Nanobody variants against a CHY-type domain-containing protein

Target, a CHY-type domain-containing protein or one domain of it: MTSPELPAGERPAADRPAAGRPSVTVFGATVDDQTRCVHYRGPLDVVAIRFYCCGEFYPCFRCHADAADHALSVWPRELFDAHALLCGVCRSTLSIAEYQSSDACPSCGTAFNPGCSLHYPLYFGD

Starting nanobody (VHH): QVQLVESGGGLVQVGGSLRLSCVVSGSISSRSLMGWYRQAPGKRREMVADIFYNGNPEYAGSVKGRFTISRDNAKKTSYLQMNNVKPEDTGVYYCRLYDGGSYWGQGTQVTVSS

Backbone model:
Amino acid sequence: MTSPELPAGERPAADRPAAGRPSVTVFGATVDDQTRCVHYRGPLDVVAIRFYCCGEFYPCFRCHADAADHALSVWPRELFDAHALLCGVCRSTLSIAEYQSSDACPSCGTAFNPGCSLHYPLYFGD
Amino acid sequence: QVQLVESGGGLVQVGGSLRLSCVVSGSISSRSLMGWYRQAPGKRREMVADIFYNGNPEYAGSVKGRFTISRDNAKKTSYLQMNNVKPEDTGVYYCRLYDGGSYWGQGTQVTVSS
């Protein structure tokens, strides 16, 4: 795997023209390159969330709340085809529908923390 | 009444490029999400790309690195730049606006020829 400081992951988040596949920047108090953060450091805590209120990726709702200067809003159900999840292992994105239907990344097969379903209402509407 | 009009579809050779545009008539808010979806014959409509008002985009895995979505908020227009197109990119491309509800364009055909 290329270093996260390099091609897809290490370019700034600024609005530069893409010369290829742009990296996804994950904001918040990350502790490693697989999107673990100071709040959730387990081996399966490898998912970052794109927040509907701003379109930015954060490792968890606490990281977003700590950084946000705006009111939280959740993804409406009509938009569950949107790619709002990032797999921290392979850096592929997946849809909300895919995430809620499986405990694993559809691209690389890595397991996700199944306990995250308790947090779905913080990100996704009914 | 909000209307979405796509343009720019047509025939393109494998490996070539095509740019789609979608113009929104009517008001849009700073909370709006603009997107592009596509449907091949006999398949379900799938998300291709979307972009927030602030310019934050995301893509389906099958197009990431080849397609770029952008929006011009002053012109209420979204663009889908399709580069290095493949036969599996063939389909009807639909513009979507989500702004308190969904609005869809009528679709524009893209056909990738070998």
């Amino acid at each position: 795997m290329t270093s996260p400081e390099l091609p897809a992951g290490e370019r700034p988040a600024a609005d530069r023209p893409a010369a290829g596949r742009p990296s996804v920047t994950v904001f918040g108090a990350t502790v490693d390159d697989q999107t673990r953060c100071v709040h959730y450091r387990g081996p399966l805590d490898v998912v970052a969330i794109r927040f509907y209120c701003c379109g930015e990726f954060y490792p968890c709702f606490r990281c977003h709340a700590d950084a946000a200067d705006h009111a939280l809003s959740v993804w409406p159900r009509e938009l569950f085809d949107a790619h709002a999840l990032l797999c921290g292992v392979c850096r592929s994105t997946l849809s909300i529908a895919e995430y809620q239907s499986s405990d694993a990344c559809p691209s690389c097969g890595t397991a996700f923390n199944p306990g995250c379903s308790l947090h779905y209402p913080l990100y996704f509407g009914d | 009444q909000v209307q979405l009009v796509e343009s720019g579809g047509g025939l393109v050779q494998v490996g070539g490029s095509l740019r789609l545009s979608c113009v929104v008539s009517g008001s849009i808010s700073s909370r709006s999400l603009m997107g592009w979806y596509r449907q091949a014959p006999g398949k379900r409509r799938e998300m291709v790309a979307d972009i927030f008002y602030n310019g934050n985009p995301e893509y389906a895995g099958s197009v990431k690195g080849r397609f770029t979505i952008s929006r011009d908020n002053a012109k209420k227009t979204s663009y889908l730049q399709m580069n290095n197109v493949k036969p599996e990119d063939t389909g009807v491309y639909y513009c979507r606006l989500y702004d308190g509800g969904s609005y869809w364009g009528q679709g524009t055909q893209v056909t990738v020829s070998s």

The site spans target strand residues Arg50, Phe51, Gly55, Glu56 and Thr93, and loop residues Tyr52, Cys54, Trp75, Pro76, Glu78, Leu79, Asp81, Ala82 and His83. Numbering is sequential along each chain, with no antibody scheme. All structures and outcomes here are computed, and none has been checked by experiment. Every mutation is in the nanobody, and each variant is compared with the parent, the best design up to that point.

Phe52→Ala trims a CDR2 ring that lies against target Arg50, Tyr52, Gly55 and Trp75. Computed binding goes down. Alanine only grazes target Cys54, and a new contact between nanobody Tyr98 and target Tyr52 apparently cannot replace the ring's broad packing.

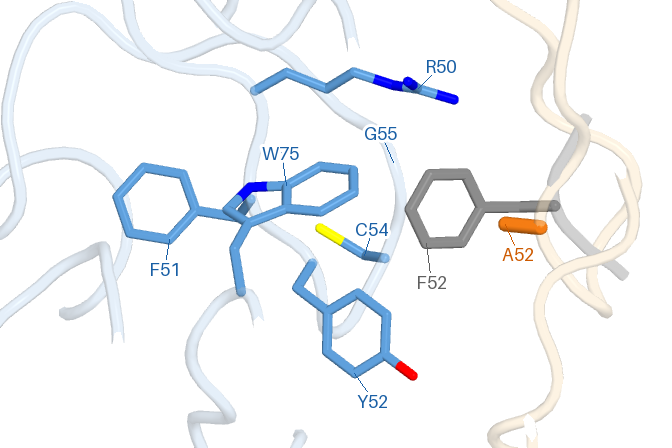
Phe52→Ala near target Arg50, Tyr52, Gly55 and Trp75, with the old side chain gray, the new one orange and target residues blue. The close-ups each come from a single predicted structure, whose polar contacts are dashed; some don't hold up in repeat predictions, and the text doesn't count them.

Arg96→Tyr replaces a CDR3 side chain that hydrogen-bonds to the backbone of target Glu78. The mutation is predicted to be deleterious. Tyrosine rests against target Leu79, but both that bond and the one from nanobody Ser102 to Glu78 disappear, suggesting that packing is a poor substitute for polar anchoring here.

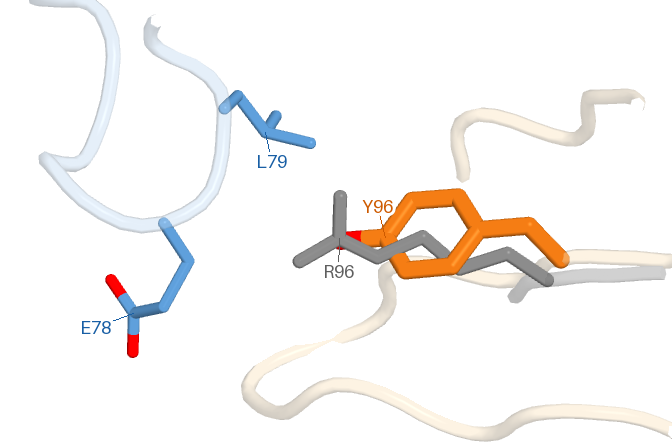
Arg96→Tyr beside target Glu78 and Leu79.

Phe52→Tyr adds a hydroxyl to the ring among target Arg50, Tyr52, Gly55 and Trp75. Computed binding falls sharply, and the nanobody has no reliable placement. The pocket may lack room or a partner for the hydroxyl.

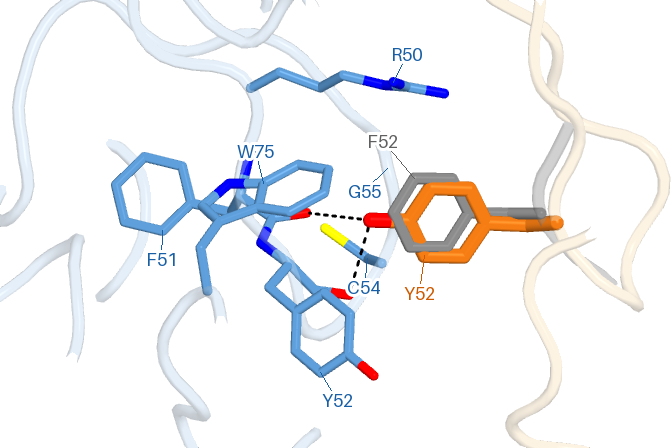
Phe52→Tyr with target Arg50, Tyr52, Gly55 and Trp75.

Tyr98→Val puts a short, branched side chain where a CDR3 ring covers target Pro76, Glu78 and Leu79. This is predicted to be strongly deleterious, with no dependable binding arrangement. Valine is probably too small to span that stretch of loop.

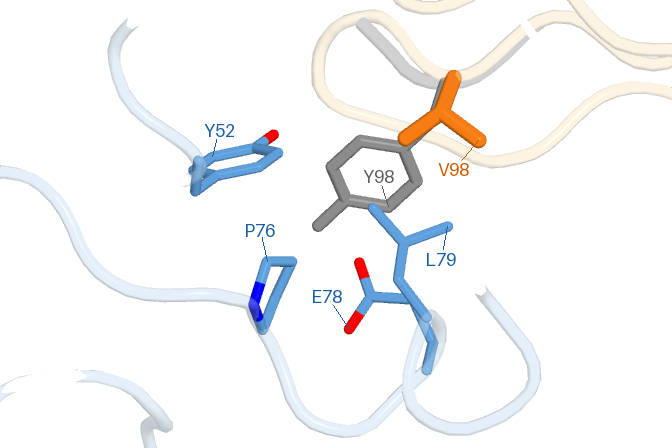
Tyr98→Val facing target Pro76, Glu78 and Leu79.

Arg96→Ser shortens the residue that reaches the backbone of target Glu78. Computed binding drops steeply, and the modelled complex becomes uncertain. Serine lacks arginine's reach and charge, and presumably also the bulk that let tyrosine keep some contact.

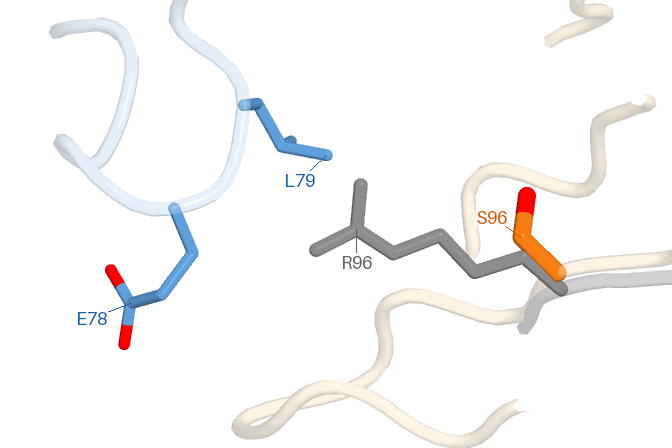
Arg96→Ser near target Glu78 and Leu79.

Arg31→Gln removes a charge from CDR1, where the arginine only brushes target Tyr52 and Ser73. The predicted effect is severely deleterious, leaving no credible docking. Such faint contacts do not explain a loss this large.

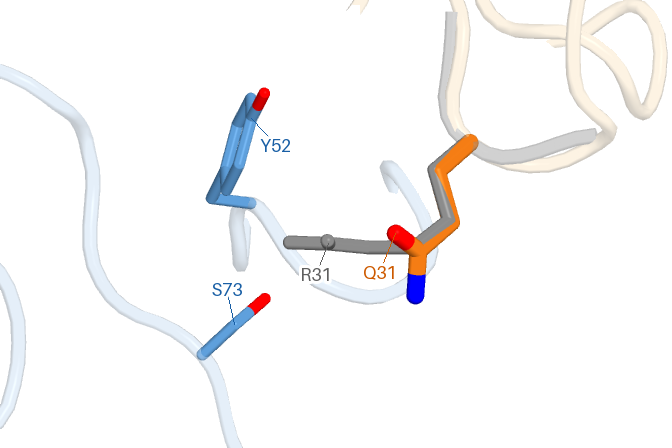
Arg31→Gln, laid onto the parent's pose, near target Tyr52 and Ser73.

Pro57→Asp changes a CDR2 residue in marginal contact with target Arg50. Computed binding goes up, and this variant becomes the parent. Aspartate lies loosely near target Arg16 and Arg50, while the backbone bond from nanobody Tyr59 to target Thr93 is lost. A negative charge near the arginines may help, as may a freer backbone, but the contacts are too light to say.

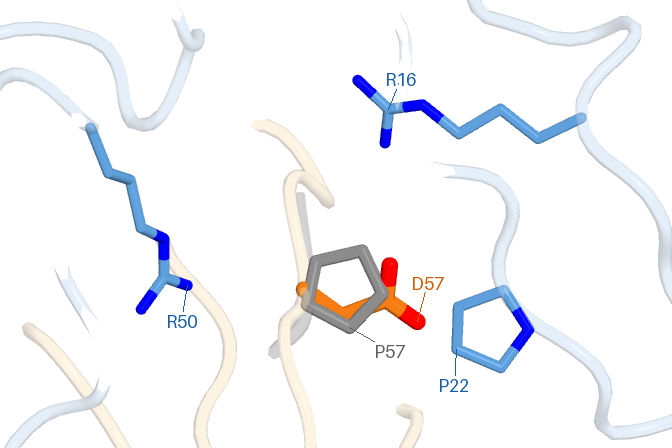
Pro57→Asp with target Arg16, Pro22 and Arg50.

Ser102→Arg lengthens a CDR3 residue that hydrogen-bonds to target Glu78. The change is predicted to be deleterious. The new arginine lies along Glu78 and bonds to its backbone, while nanobody Arg96 loses its own bond there and Leu33 shifts from target Leu79 to Trp75. The newcomer seems to displace an existing anchor.

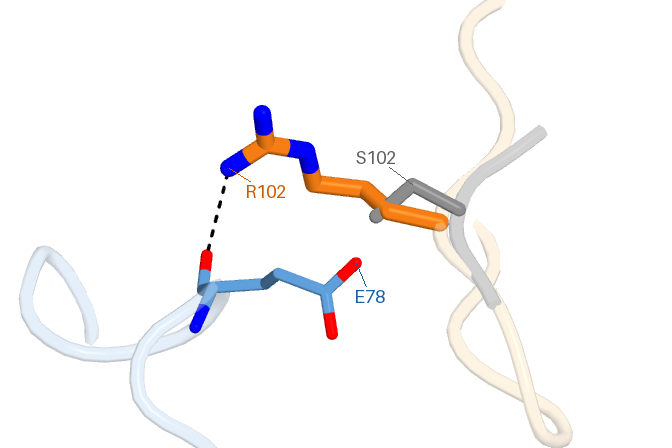
Ser102→Arg beside target Glu78.

Ser102→Val swaps the hydroxyl that bonds to target Glu78 for a nonpolar branch. Computed binding goes down by a wide margin. Valine touches Glu78 without bonding to it, and the Arg96 bond is again lost. Nanobody Asn56 gains a bond to target Glu56, which apparently does not make up for the disruption around Glu78.

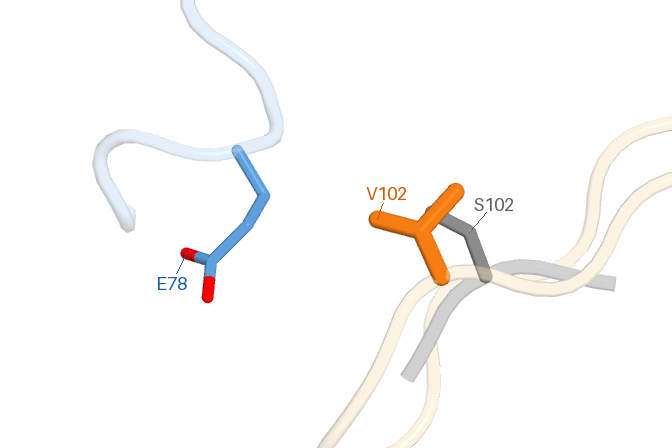
Ser102→Val next to target Glu78.

Asp50→Glu extends the CDR2 acid that forms a salt bridge with target Arg50. Although the charge is unchanged, the mutation is predicted to be highly deleterious, and no convincing complex emerges. The extra methylene may put the carboxylate out of position for pairing.

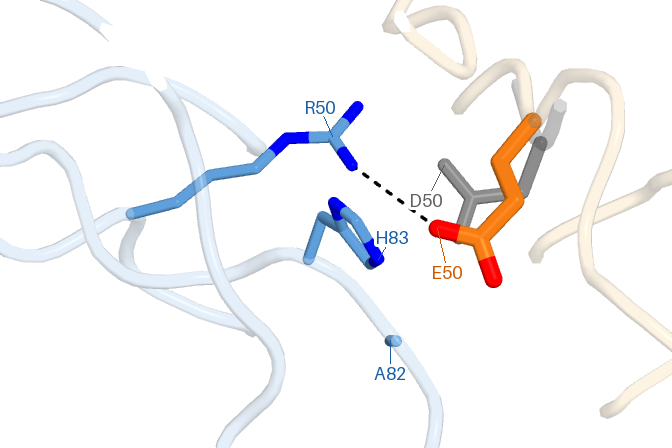
Asp50→Glu near target Arg50, Ala82 and His83.

Gly55→Asp adds a side chain at a CDR2 position with no consistent target contact. Computed binding declines. Aspartate finds no lasting partner either, so the contacts offer no explanation; the loop may need glycine's backbone freedom.

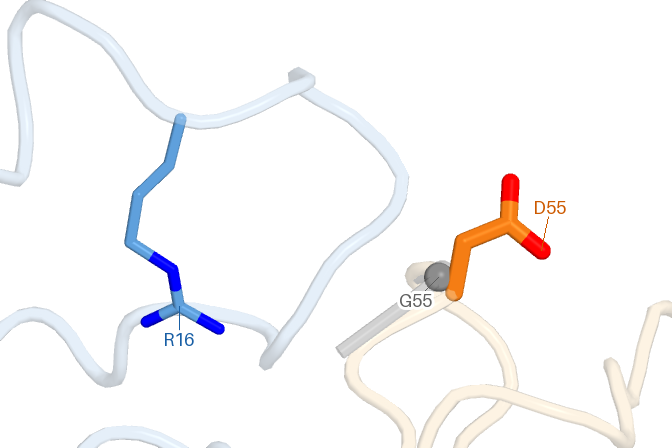
Gly55→Asp with target Arg16.

Leu33→Asn + Asp57→Tyr alters both the CDR1 leucine resting on target Leu79 and the aspartate loosely near target Arg16 and Arg50. The pair is predicted to be strongly deleterious, and the nanobody's position becomes unreliable. Lost hydrophobic contact, lost charge or added bulk could each contribute, and their effects cannot be separated.

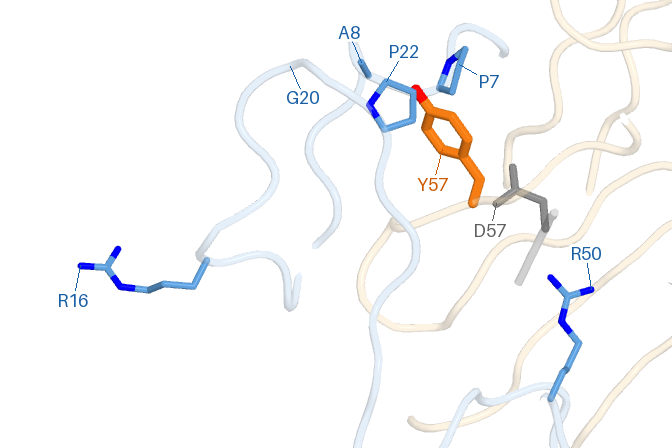
Asp57→Tyr with target Arg16, Pro22 and Arg50.

Asn54→Ile replaces a CDR2 amide that hydrogen-bonds to the backbone of target Cys54. Computed binding plunges. Isoleucine makes only glancing contact with Cys54, though nanobody Tyr59 recovers its bond to target Thr93. The exposed target backbone probably needs a polar partner, which a hydrocarbon side chain cannot supply.

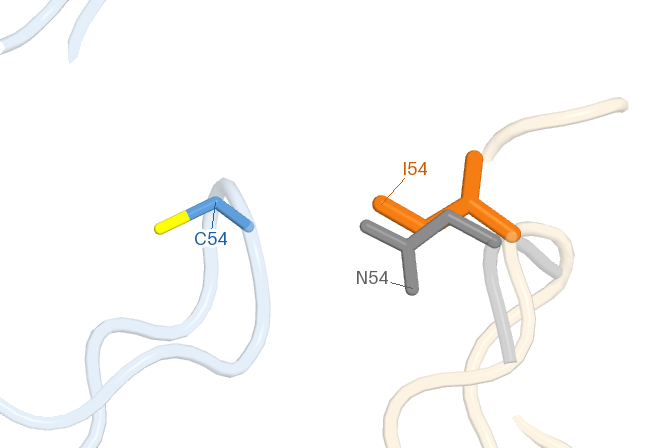
Asn54→Ile beside target Cys54.

Glu58→Trp puts a large aromatic where a CDR2 acid lies against target Arg50, Phe57 and Thr93. This is predicted to be beneficial and is carried into the parent. Tryptophan contacts target Arg50 and His83 and hydrogen-bonds to Thr93, while nanobody framework Met47 moves from His83 to Asp81 and Ala82. The indole likely covers this partly nonpolar surface better than a carboxylate does.

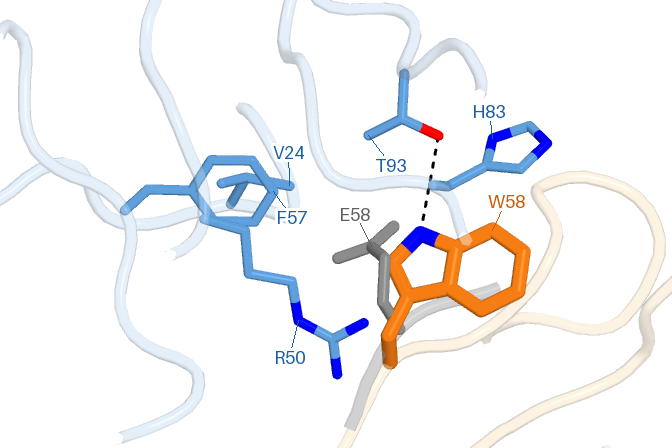
Glu58→Trp among target Arg50, Phe57, His83 and Thr93.

Phe52→Lys brings a flexible, positive chain into the ring's place among target Arg50, Tyr52, Gly55 and Trp75. Computed binding goes down heavily. Lysine bonds to the backbone of target Tyr52 but loses the ring's packing, and its charge may be unwelcome near Arg50. Together with alanine and tyrosine, it points to a need for a wholly nonpolar ring.

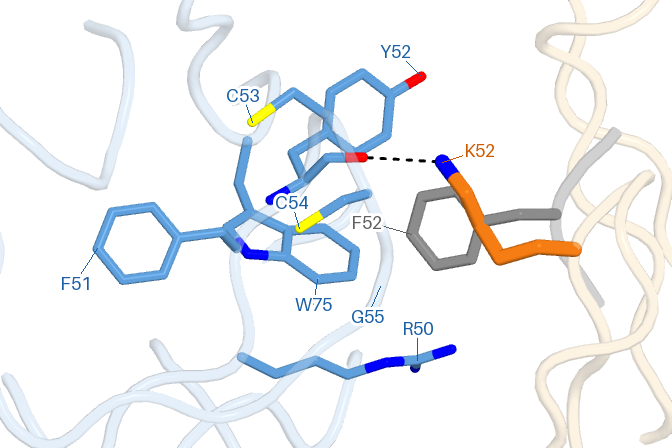
Phe52→Lys with target Arg50, Tyr52, Gly55 and Trp75.

Ser102→Tyr enlarges a serine that, in the current parent, only skims target Glu78. The prediction is strongly deleterious. Tyrosine leans on Glu78, and nanobody Arg96 loses its bond to that residue's backbone. Arginine and valine at position 102 broke the same bond, which makes it a plausible common cause.

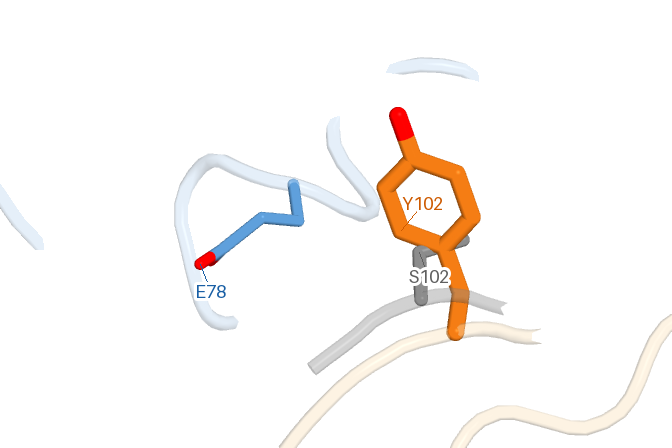
Ser102→Tyr against target Glu78.

Trp58→Met exchanges the indole that contacts target Arg50 and His83 and bonds to Thr93 for a flexible nonpolar chain. The change is predicted to be about neutral, and the parent keeps tryptophan. Methionine settles against target Val24, Arg50 and Phe57, and nanobody Met47 returns to His83. Since methionine does as well without the Thr93 bond, hydrophobic coverage is probably what counts here.

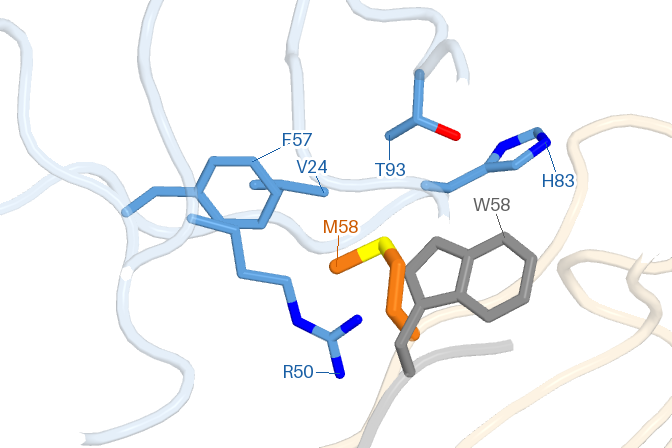
Trp58→Met among target Val24, Arg50, Phe57, His83 and Thr93.

Leu33→Gln introduces an amide where the leucine now touches both target Trp75 and Leu79. Computed binding goes down. Glutamine keeps only the Leu79 contact, while nanobody Met47 parts from target Asp81 and Trp58 from target Arg50. This hydrophobic patch appears to prefer a nonpolar neighbor.

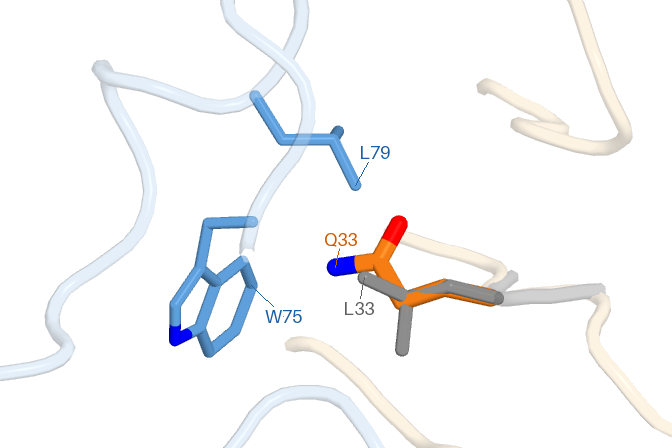
Leu33→Gln beside target Trp75 and Leu79.

Asp50→Tyr + Ser102→Asp replaces both the acid salt-bridged to target Arg50 and the serine at the edge of target Glu78. The combination is predicted to be beneficial and becomes the parent. Tyr50 hydrogen-bonds to target Arg50 and the His83 backbone, and lies against Arg50, Trp75 and Ala82. Asp102 touches Glu78 without costing Arg96 its bond. Nanobody Asn56 and Asp57 gain backbone-mediated bonds to target Gly55 and Arg50 respectively, while Trp58 loses contact with Arg50. The ring may offer packing that neither acid at position 50 could, but neither mutation is tested alone, so the gain belongs to the pair.

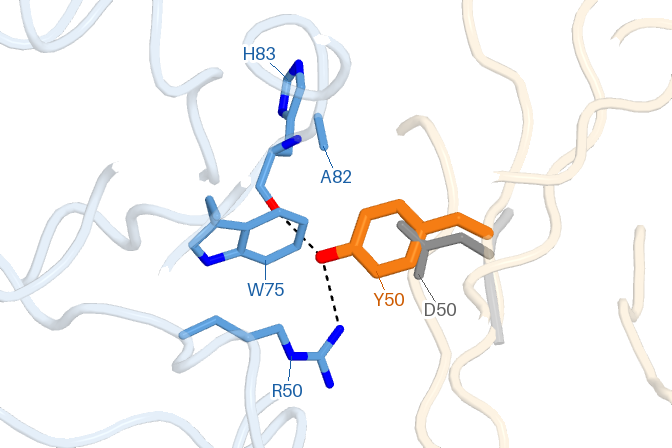
Asp50→Tyr with target Arg50, Trp75, Ala82 and His83.

The best design overall carries Asp50→Tyr + Pro57→Asp + Glu58→Trp + Ser102→Asp. Its computed binding is far above that of the starting nanobody, and its interface is modelled with confidence.

Final sequence: QVQLVESGGGLVQVGGSLRLSCVVSGSISSRSLMGWYRQAPGKRREMVAYIFYNGNDWYAGSVKGRFTISRDNAKKTSYLQMNNVKPEDTGVYYCRLYDGGDYWGQGTQVTVSS

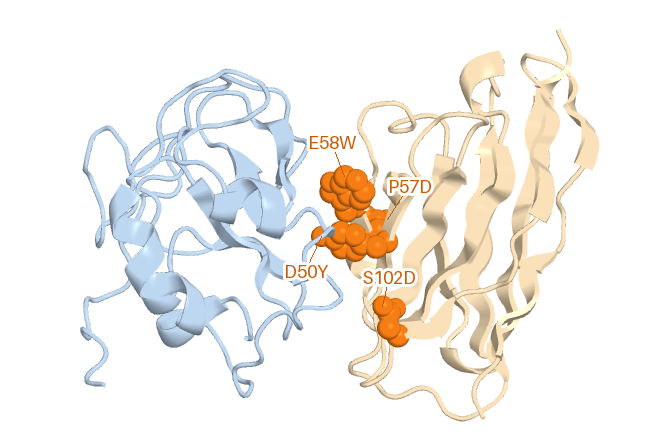
The final complex, with the target pale blue, the nanobody pale orange and side chains that differ from the start as orange spheres.

The predictions favor a nanobody whose CDR2 covers the surface around target Arg50 and Trp75 with large side chains: phenylalanine at 52, tryptophan or methionine at 58, and tyrosine at 50, tested only alongside Asp102. Around these they favor Asn54 bonding to the target Cys54 backbone, glycine at 55 and aspartate at 57. On the target loop from Trp75 to Asp81, they favor nonpolar Leu33, the broad ring of Tyr98, and Arg96, which in the final model bonds to the Glu78 backbone and forms a salt bridge with Asp81. Nanobody position 102 appears to need a small polar residue that leaves Arg96 in place.

The predictions disfavor shrinking the rings at nanobody positions 52 and 98, adding polarity at 33 or 52, glutamate at 50, isoleucine at 54, and bulky or nonpolar residues at 102. They also favor keeping Arg31, however slight its side-chain contacts look.